Designing an antibody Fv against ribonuclease Sa

The target is the bacterial guanyl-specific ribonuclease Sa: MLAAGALAVTPGWARGPAIQDVGSVALAELPSEAQTTDRLIRAGGPFPYPKDGTVFGNRERLLPIKPRGHYREYTVKTPGARDRGARRIVCGGRPPTRPETCFYTGDHYASFRRIVY

The starting Fv has a heavy chain (HC) and a light chain (LC): VH: EVTLKESGPALVKPTQTLTLTCTFSGFSLGADGKGVGWIRQPPGKALEWLANISGDDIKLYNPSLKNRLTISKDTSKNQVVLTMTNMDPVDTATYYCARGLTIEGSVWGQGTMVTVSS VL: DIQMTQSPSSLSASVGDRVTITCLASEDIYYNLAWYQQKPGKAPKLLIYAADFLQSGVPSRFSGSGSGTDYTLTISSLQPEDFATYYCQQSFGQSVTFGGGTKVEIK

A model of the two together, with the target as the first chain:
């Protein structure tokens, strides 16, 4: 895992990381709430949080670089939390119910792992 | 093939509670995650969404009607039930159930006409 | 909640005409837009989902386009069976809202 500062100033990544350079995690190894969110994404909703399905900008270039609108973010419920918490799934590709790839973050977009199905 | 069929009373008196059942086949709420919703259409008027329920039991209601609506499911019977309290003649409409009502749109039942009058 | 303004409310057209129907959402709906065709006495039939994907079995003369708040249904060459009422439907966030409908009539 790279330090956050080192990733932010890596000038050789004009295109962002290749997908295989993003770590990975099996869907079954993620919290059950992430598995629920994955089902909702593939079903197209309805989603429990107002911001679910909005565009994710990938401003920190932690995911492969894609045209604006390629990535959408979805909340993964944190048990006991009164707000959205820090857990998200970010998926890219169209239609949104059959995304090309999905990534999990447990730290509010500070790091991602590609979800393997 | 996905099919949905609405059932319930054709006539309801004002103040009574309407209970509608959607019986479906070709999918399961527990198996593929897709939800079922309810929509109504007063004669000659536009479509109005009422409520949705997902396979993961996430429920959404039309905010203007949420105090009067309850949606539930019985996965063993492939059924979704809508209850609407305090019926009024303005609630006279054709009531539809539909699979989805999501970004992938929906497949609709044939509808059932409910008349509210004395 | 998200309002859908559909226009026009009605139009008259001839067989072979190109017809356009628009829906304007009160906020970005991120392609969560479907188009339906409804004939009298029948349930709505899905034509287009996710703004621009054609439903299986629907003729290719139907197409959808748009993004953000502005979405359009186009019928490239109107056929006799296309005279119907058309509805848009948004499903973004925590609500579902239909447009007011567009009745397409024979000129």

The site spans a target helix (T36 to A43), the following glycine- and proline-rich loop (G44 to V55), strand residue R72 and a second loop (R94 to R98). The HC meets the helix, and both chains touch the loops. Numbering is sequential along each chain, with no antibody scheme applied. All structures and binding effects here are computed predictions, not measurements.

Trial 1. If a variant with LC Y30→R, Y31→F and F92→V were built, would it outbind the starting design? Result: Probably not; it is predicted to fall far short. Originally, LC Y30 lies against target T54 and V55, LC Y31 against target R94, and LC F92 against target G53 and T54. The variant cannot be placed reliably. Lost aromatic surface or added positive charge near target R72 may be responsible. The starting design remains the parent, the best design so far.

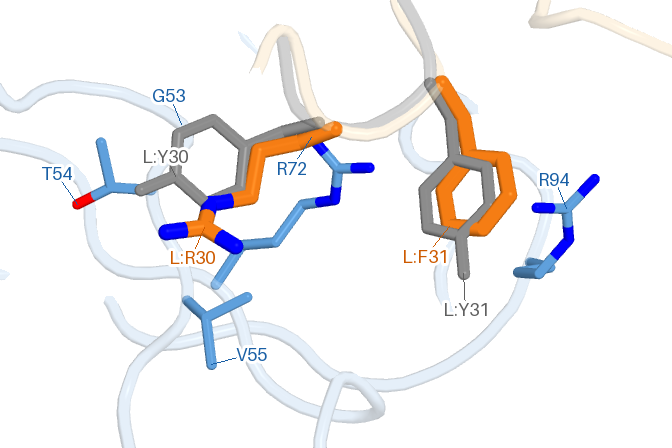
LC Y30→R and Y31→F are shown near target T54, V55, R72 and R94, with old side chains gray, new ones orange and target residues blue. Here and below, any dashes link polar atoms that lie close in one sampled model; some don't hold up in repeat predictions, and the text doesn't count them.

Trial 2. Should the combination of HC L60→V, HC T102→V and LC F53→L be avoided? Result: Yes, predicted binding drops sharply, and the parent stays. In the parent, HC L60 touches target P46, LC F53 touches target P95, and HC T102 hydrogen-bonds to the backbone of target A43. No dependable complex emerges for the variant. The swaps trim side chains resting on prolines and remove the threonine hydroxyl, and any of these changes could matter.

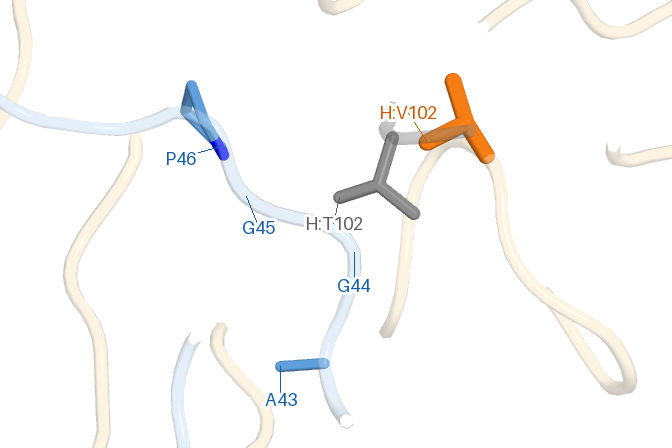
HC T102→V is shown with target A43, G44, G45 and P46.

Trial 3. Do HC G35→T and G55→P leave affinity intact? Result: No, computed affinity falls steeply, so the parent is unchanged. Neither glycine, in CDR-H1 and CDR-H2 respectively, touches the target steadily, and the variant's placement is uncertain. Contacts do not explain this loss.

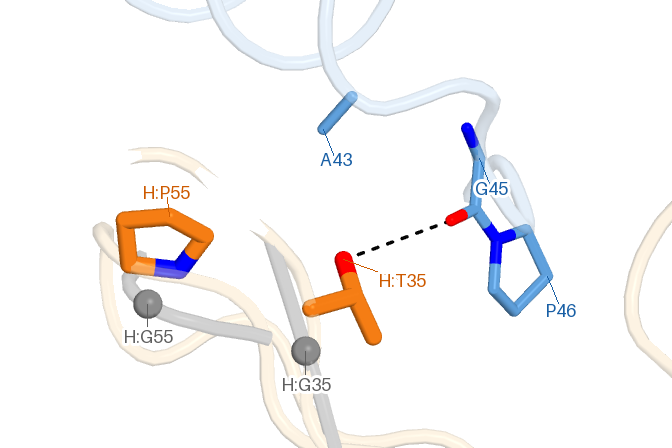
HC G35→T and G55→P are shown with target A43, G45 and P46.

Trial 4. Is a variant with LC Y49→A and D52→L worse at binding than the parent? Result: Yes, it is predicted to be far worse and is dropped. In the parent, framework residue LC Y49 grazes target R98, while LC D52 forms a salt bridge with target R94. The new contacts are uncertain, but leucine cannot pair with arginine's charge and alanine has little reach. Either could loosen the hold on this basic loop.

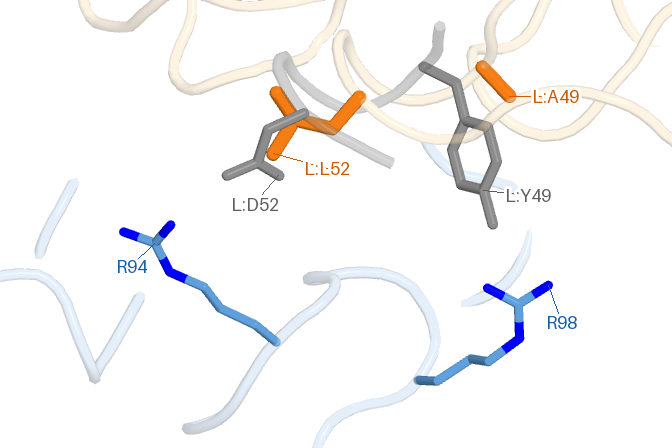
LC D52→L and Y49→A are shown with target R94 and R98.

Trial 5. Would a variant with HC D56→G, LC Y31→E and LC F92→H beat the parent? Result: Most likely, yes; predicted binding is far better, and it becomes the parent. HC G56 gives up the aspartate's salt bridge to target R39. LC E31 only brushes target R72 and R94, and LC H92 lightly touches target P50 and D52 to T54, both replacing firmer aromatic packing. Elsewhere, HC T102 gains a hydrogen bond to the target G44 backbone, LC Y49 settles against target P95, and HC I58 leaves target P48. An acid near arginines or a subtle reseating may help, but no swap is isolated.

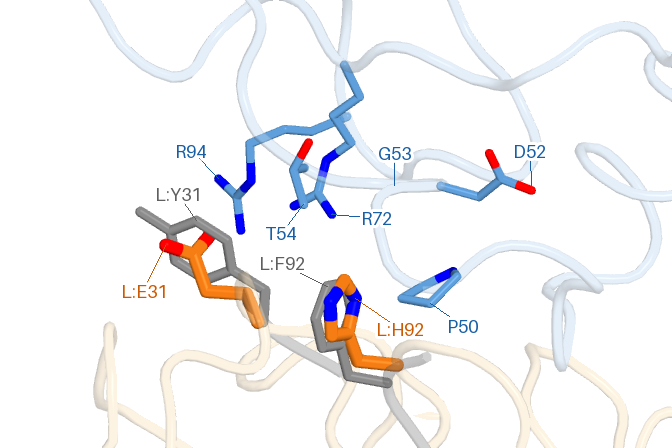
LC F92→H and Y31→E are shown with target P50, D52, G53, T54, R72 and R94.

Trial 6. Should the pairing of HC L60→I and LC G93→P be avoided? Result: Yes, modelled binding is much weaker, and neither is kept. HC I60 retains the leucine's contact with target P46 but loses F47. LC P93 preserves the backbone hydrogen bond with target F47 and adds packing against P50. HC E104 gains a hydrogen bond to target T97, while HC I103 leaves target G44. Isoleucine's branching may fit poorly, or proline may strain CDR-L3.

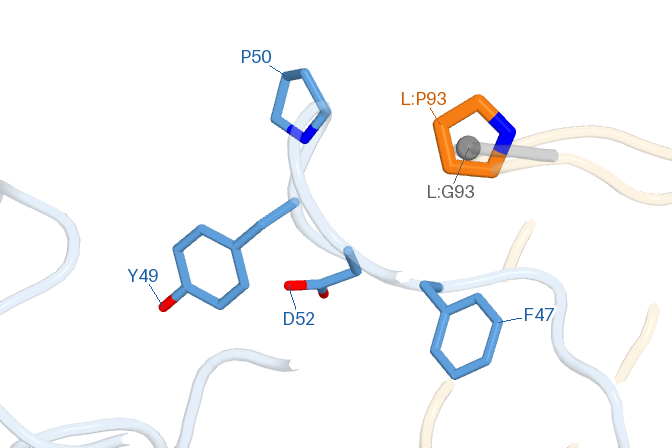
LC G93→P is shown with target F47, Y49, P50 and D52.

Trial 7. Does affinity stay intact with HC K34→F and LC N32→D? Result: No, it is expected to drop greatly, and the parent stands. HC K34 originally skims target A43, and LC N32 skims target G53 and R72. An acid near that arginine seems chemically reasonable, but the variant has no trustworthy binding orientation, and these faint contacts leave the loss unexplained.

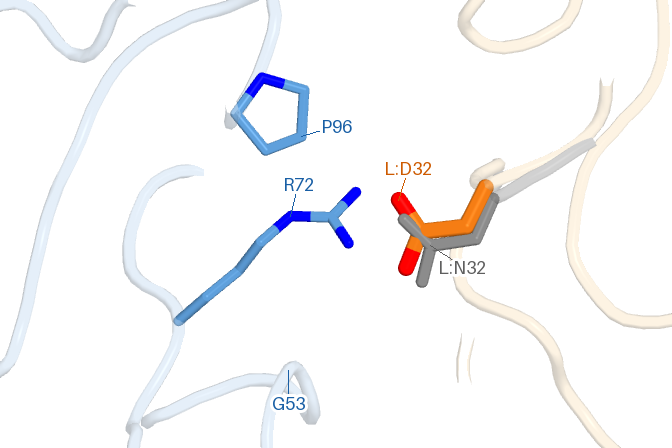
LC N32→D is shown with target G53, R72 and P96, with the variant laid onto the parent's pose.

Trial 8. Is the HC G55→P variant a weaker binder than the parent? Result: No, it is predicted to be better and becomes the parent. Glycine makes no steady contact, whereas proline rests against target R39 on the helix. Its ring offers nonpolar surface and may also steady CDR-H2. The same swap appears in trial 3, so its effect seems to depend on the surrounding sequence.

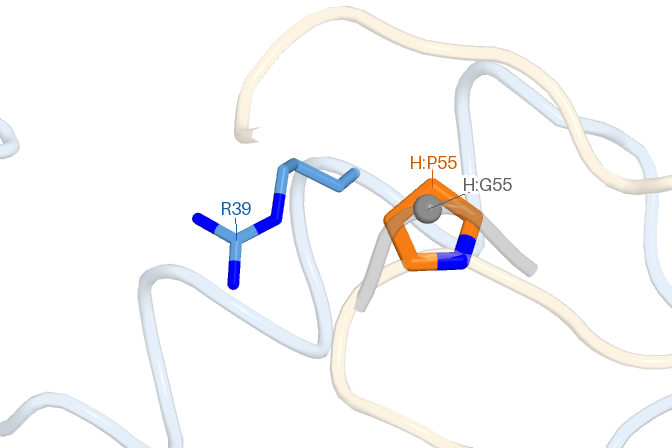
HC G55→P is shown with target R39.

Trial 9. If built, would a variant with HC P55→G and LC Y30→L outbind the parent? Result: Probably not; it is computed to bind far less well and is set aside. The reversion removes the contact with target R39. LC L30 keeps the tyrosine's contacts with target T54, V55 and R72. LC N32 gains a hydrogen bond to target R72, and HC I103 loses target G44. Trial 8 suggests that removing proline contributes, while leucine's share is unclear.

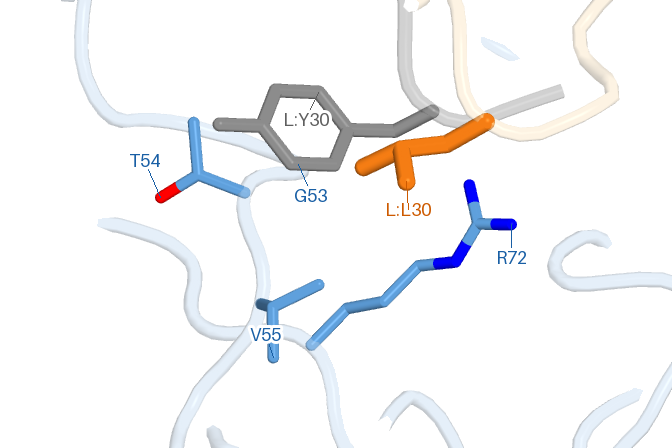
LC Y30→L is shown with target G53, T54, V55 and R72.

Trial 10. Should the set LC A50→E, Q94→L and S95→Y be avoided? Result: Yes, predicted binding falls heavily, and the parent stays. In the parent, LC Q94 hydrogen-bonds to the target P48 backbone and lies along target P48 to P50. The LC A50 backbone bonds to target R94, and LC S95 grazes target P46. The variant finds no reliable fit, perhaps because leucine lacks glutamine's amide or because the other, larger replacements crowd the interface.

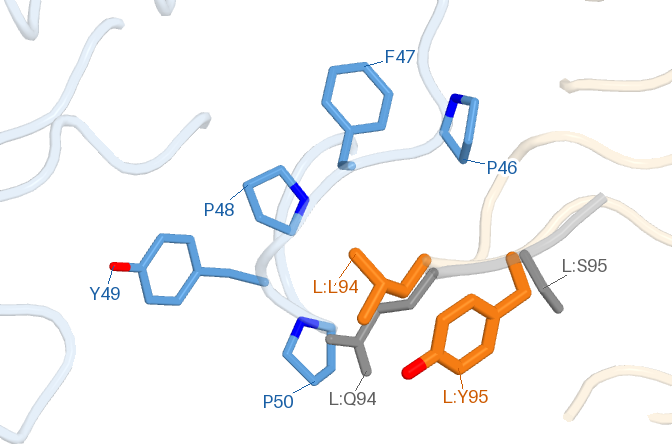
LC Q94→L and S95→Y are shown with target P46 to P50, with the variant laid onto the parent's pose.

Trial 11. Does HC E104→D leave affinity intact? Result: Yes, predicted affinity is about the same, so the parent keeps glutamate. Either acid at this CDR-H3 position forms a salt bridge with target R98, which suggests that the pairing tolerates a shorter side chain.

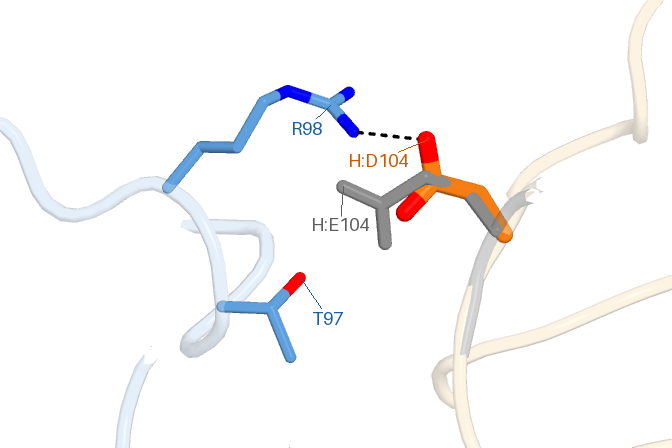
HC E104→D is shown with target T97 and R98.

Trial 12. Is a variant with HC G35→T and LC A51→L worse at binding than the parent? Result: No, it is modelled as better, and both swaps carry forward. HC T35 lightly touches target G45 as well as A43, and LC L51 just reaches target R94, where alanine makes no steady contact. Meanwhile, HC I103 loses target G44, and LC E31 loses a salt bridge that the parent makes with target R72. Better filling of small gaps is plausible, but these light contacts explain little, and neither swap can take sole credit.

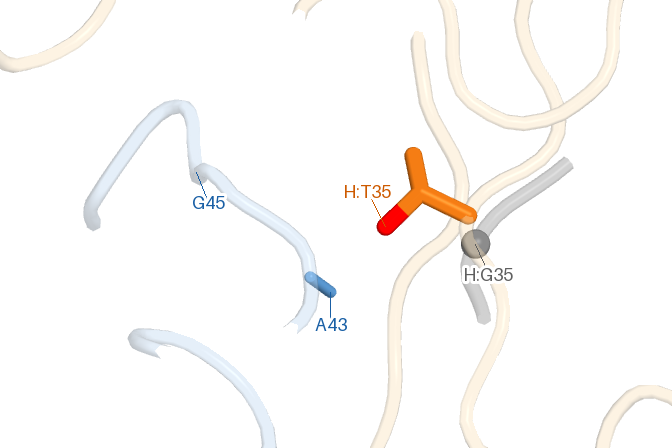
HC G35→T is shown with target A43 and G45.

Trial 13. Would a variant with HC G56→D, LC D52→E and LC Q94→W beat the parent? Result: Probably not; predicted binding is worse, and it is not kept. HC D56 restores the salt bridge to target R39, but HC P55 loses its packing against target R39 and A43. LC E52 still pairs with target R94, now joined by LC E31, and HC I103 regains target G44. LC W94 trades glutamine's hydrogen bond to target P48 for a backbone bond with F47 and loses target Y49. The added salt bridges apparently do not offset the other changes.

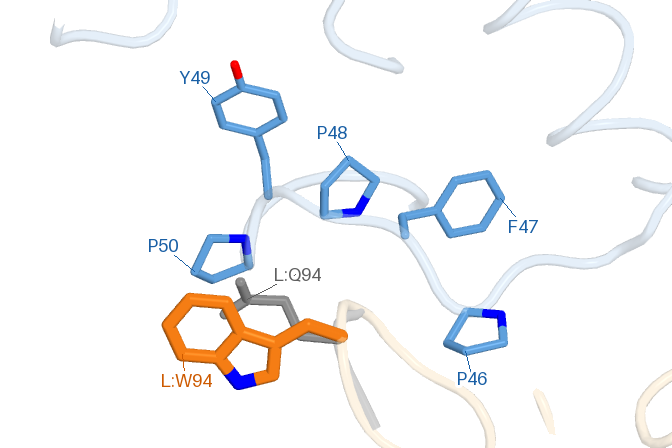
LC Q94→W is shown with target P46 to P50.

Trial 14. Should the combination of HC T35→K, S54→V and L60→I be avoided? Result: Not necessarily; it is predicted to be about neutral, and the parent stays. Faint contacts become firmer as HC K35 hydrogen-bonds to the backbone of target A43 and G45, and HC V54 nestles against target R39, L40 and A43. However, HC I60 loses target F47, HC P55 loses its helix packing, and HC T102 loses its bond to target G44. The gains and losses may cancel.

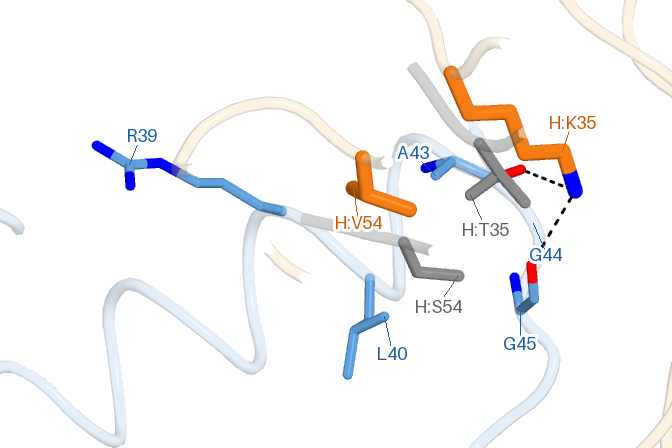
HC T35→K and S54→V are shown with target R39, L40, A43, G44 and G45.

Trial 15. Does LC G93→D leave affinity intact? Result: No, computed affinity drops sharply, and glycine stays. Its backbone hydrogen bond with target F47 gives way to glancing contacts with target P46, F47 and P50. Proline keeps that bond in trial 6, yet that variant also fares badly, so this position may need glycine's small size or backbone freedom. Nearby target D52 could also repel aspartate.

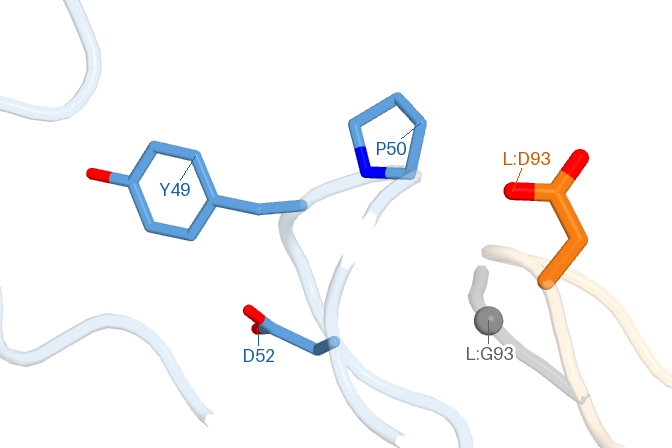
LC G93→D is shown with target Y49, P50 and D52.

The best design overall comes from trial 12 and is predicted to bind far better than the start. It carries HC G35→T, G55→P and D56→G, with LC Y31→E, A51→L and F92→H.

Its sequence is: VH: EVTLKESGPALVKPTQTLTLTCTFSGFSLGADGKTVGWIRQPPGKALEWLANISPGDIKLYNPSLKNRLTISKDTSKNQVVLTMTNMDPVDTATYYCARGLTIEGSVWGQGTMVTVSS VL: DIQMTQSPSSLSASVGDRVTITCLASEDIYENLAWYQQKPGKAPKLLIYALDFLQSGVPSRFSGSGSGTDYTLTISSLQPEDFATYYCQQSHGQSVTFGGGTKVEIK

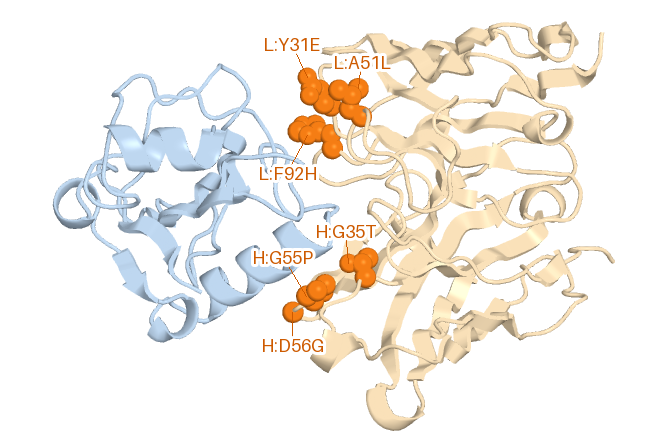
The whole final complex is shown with the target pale blue, the binder pale orange and side chains that differ from the start as orange spheres.

What does this target want from a binder? At the helix, the predictions favor compact nonpolar packing, with HC P55 against target R39 and A43 in a design that also has HC G56. Along the following loop, they favor close packing and hydrogen bonds to the target backbone. HC N52, HC L60 and LC V96 surround target P46, while LC Y30 and H92 cover target T54. HC T102, LC G93 and LC Q94 bond to target G44, F47 and P48, respectively.

At the basic loop, the favored design pairs acids with arginines: LC D52 with target R94, and either acid at HC 104 with target R98. The rings of LC Y49 and F53 rest on target P95.

The predictions argue most directly against aspartate at LC 93. Less directly, because the swaps come in groups, they discourage replacing LC Y30, LC D52 or LC Q94. They also give no reason to add salt bridges or hydrogen bonds at the helix when existing packing is lost in exchange.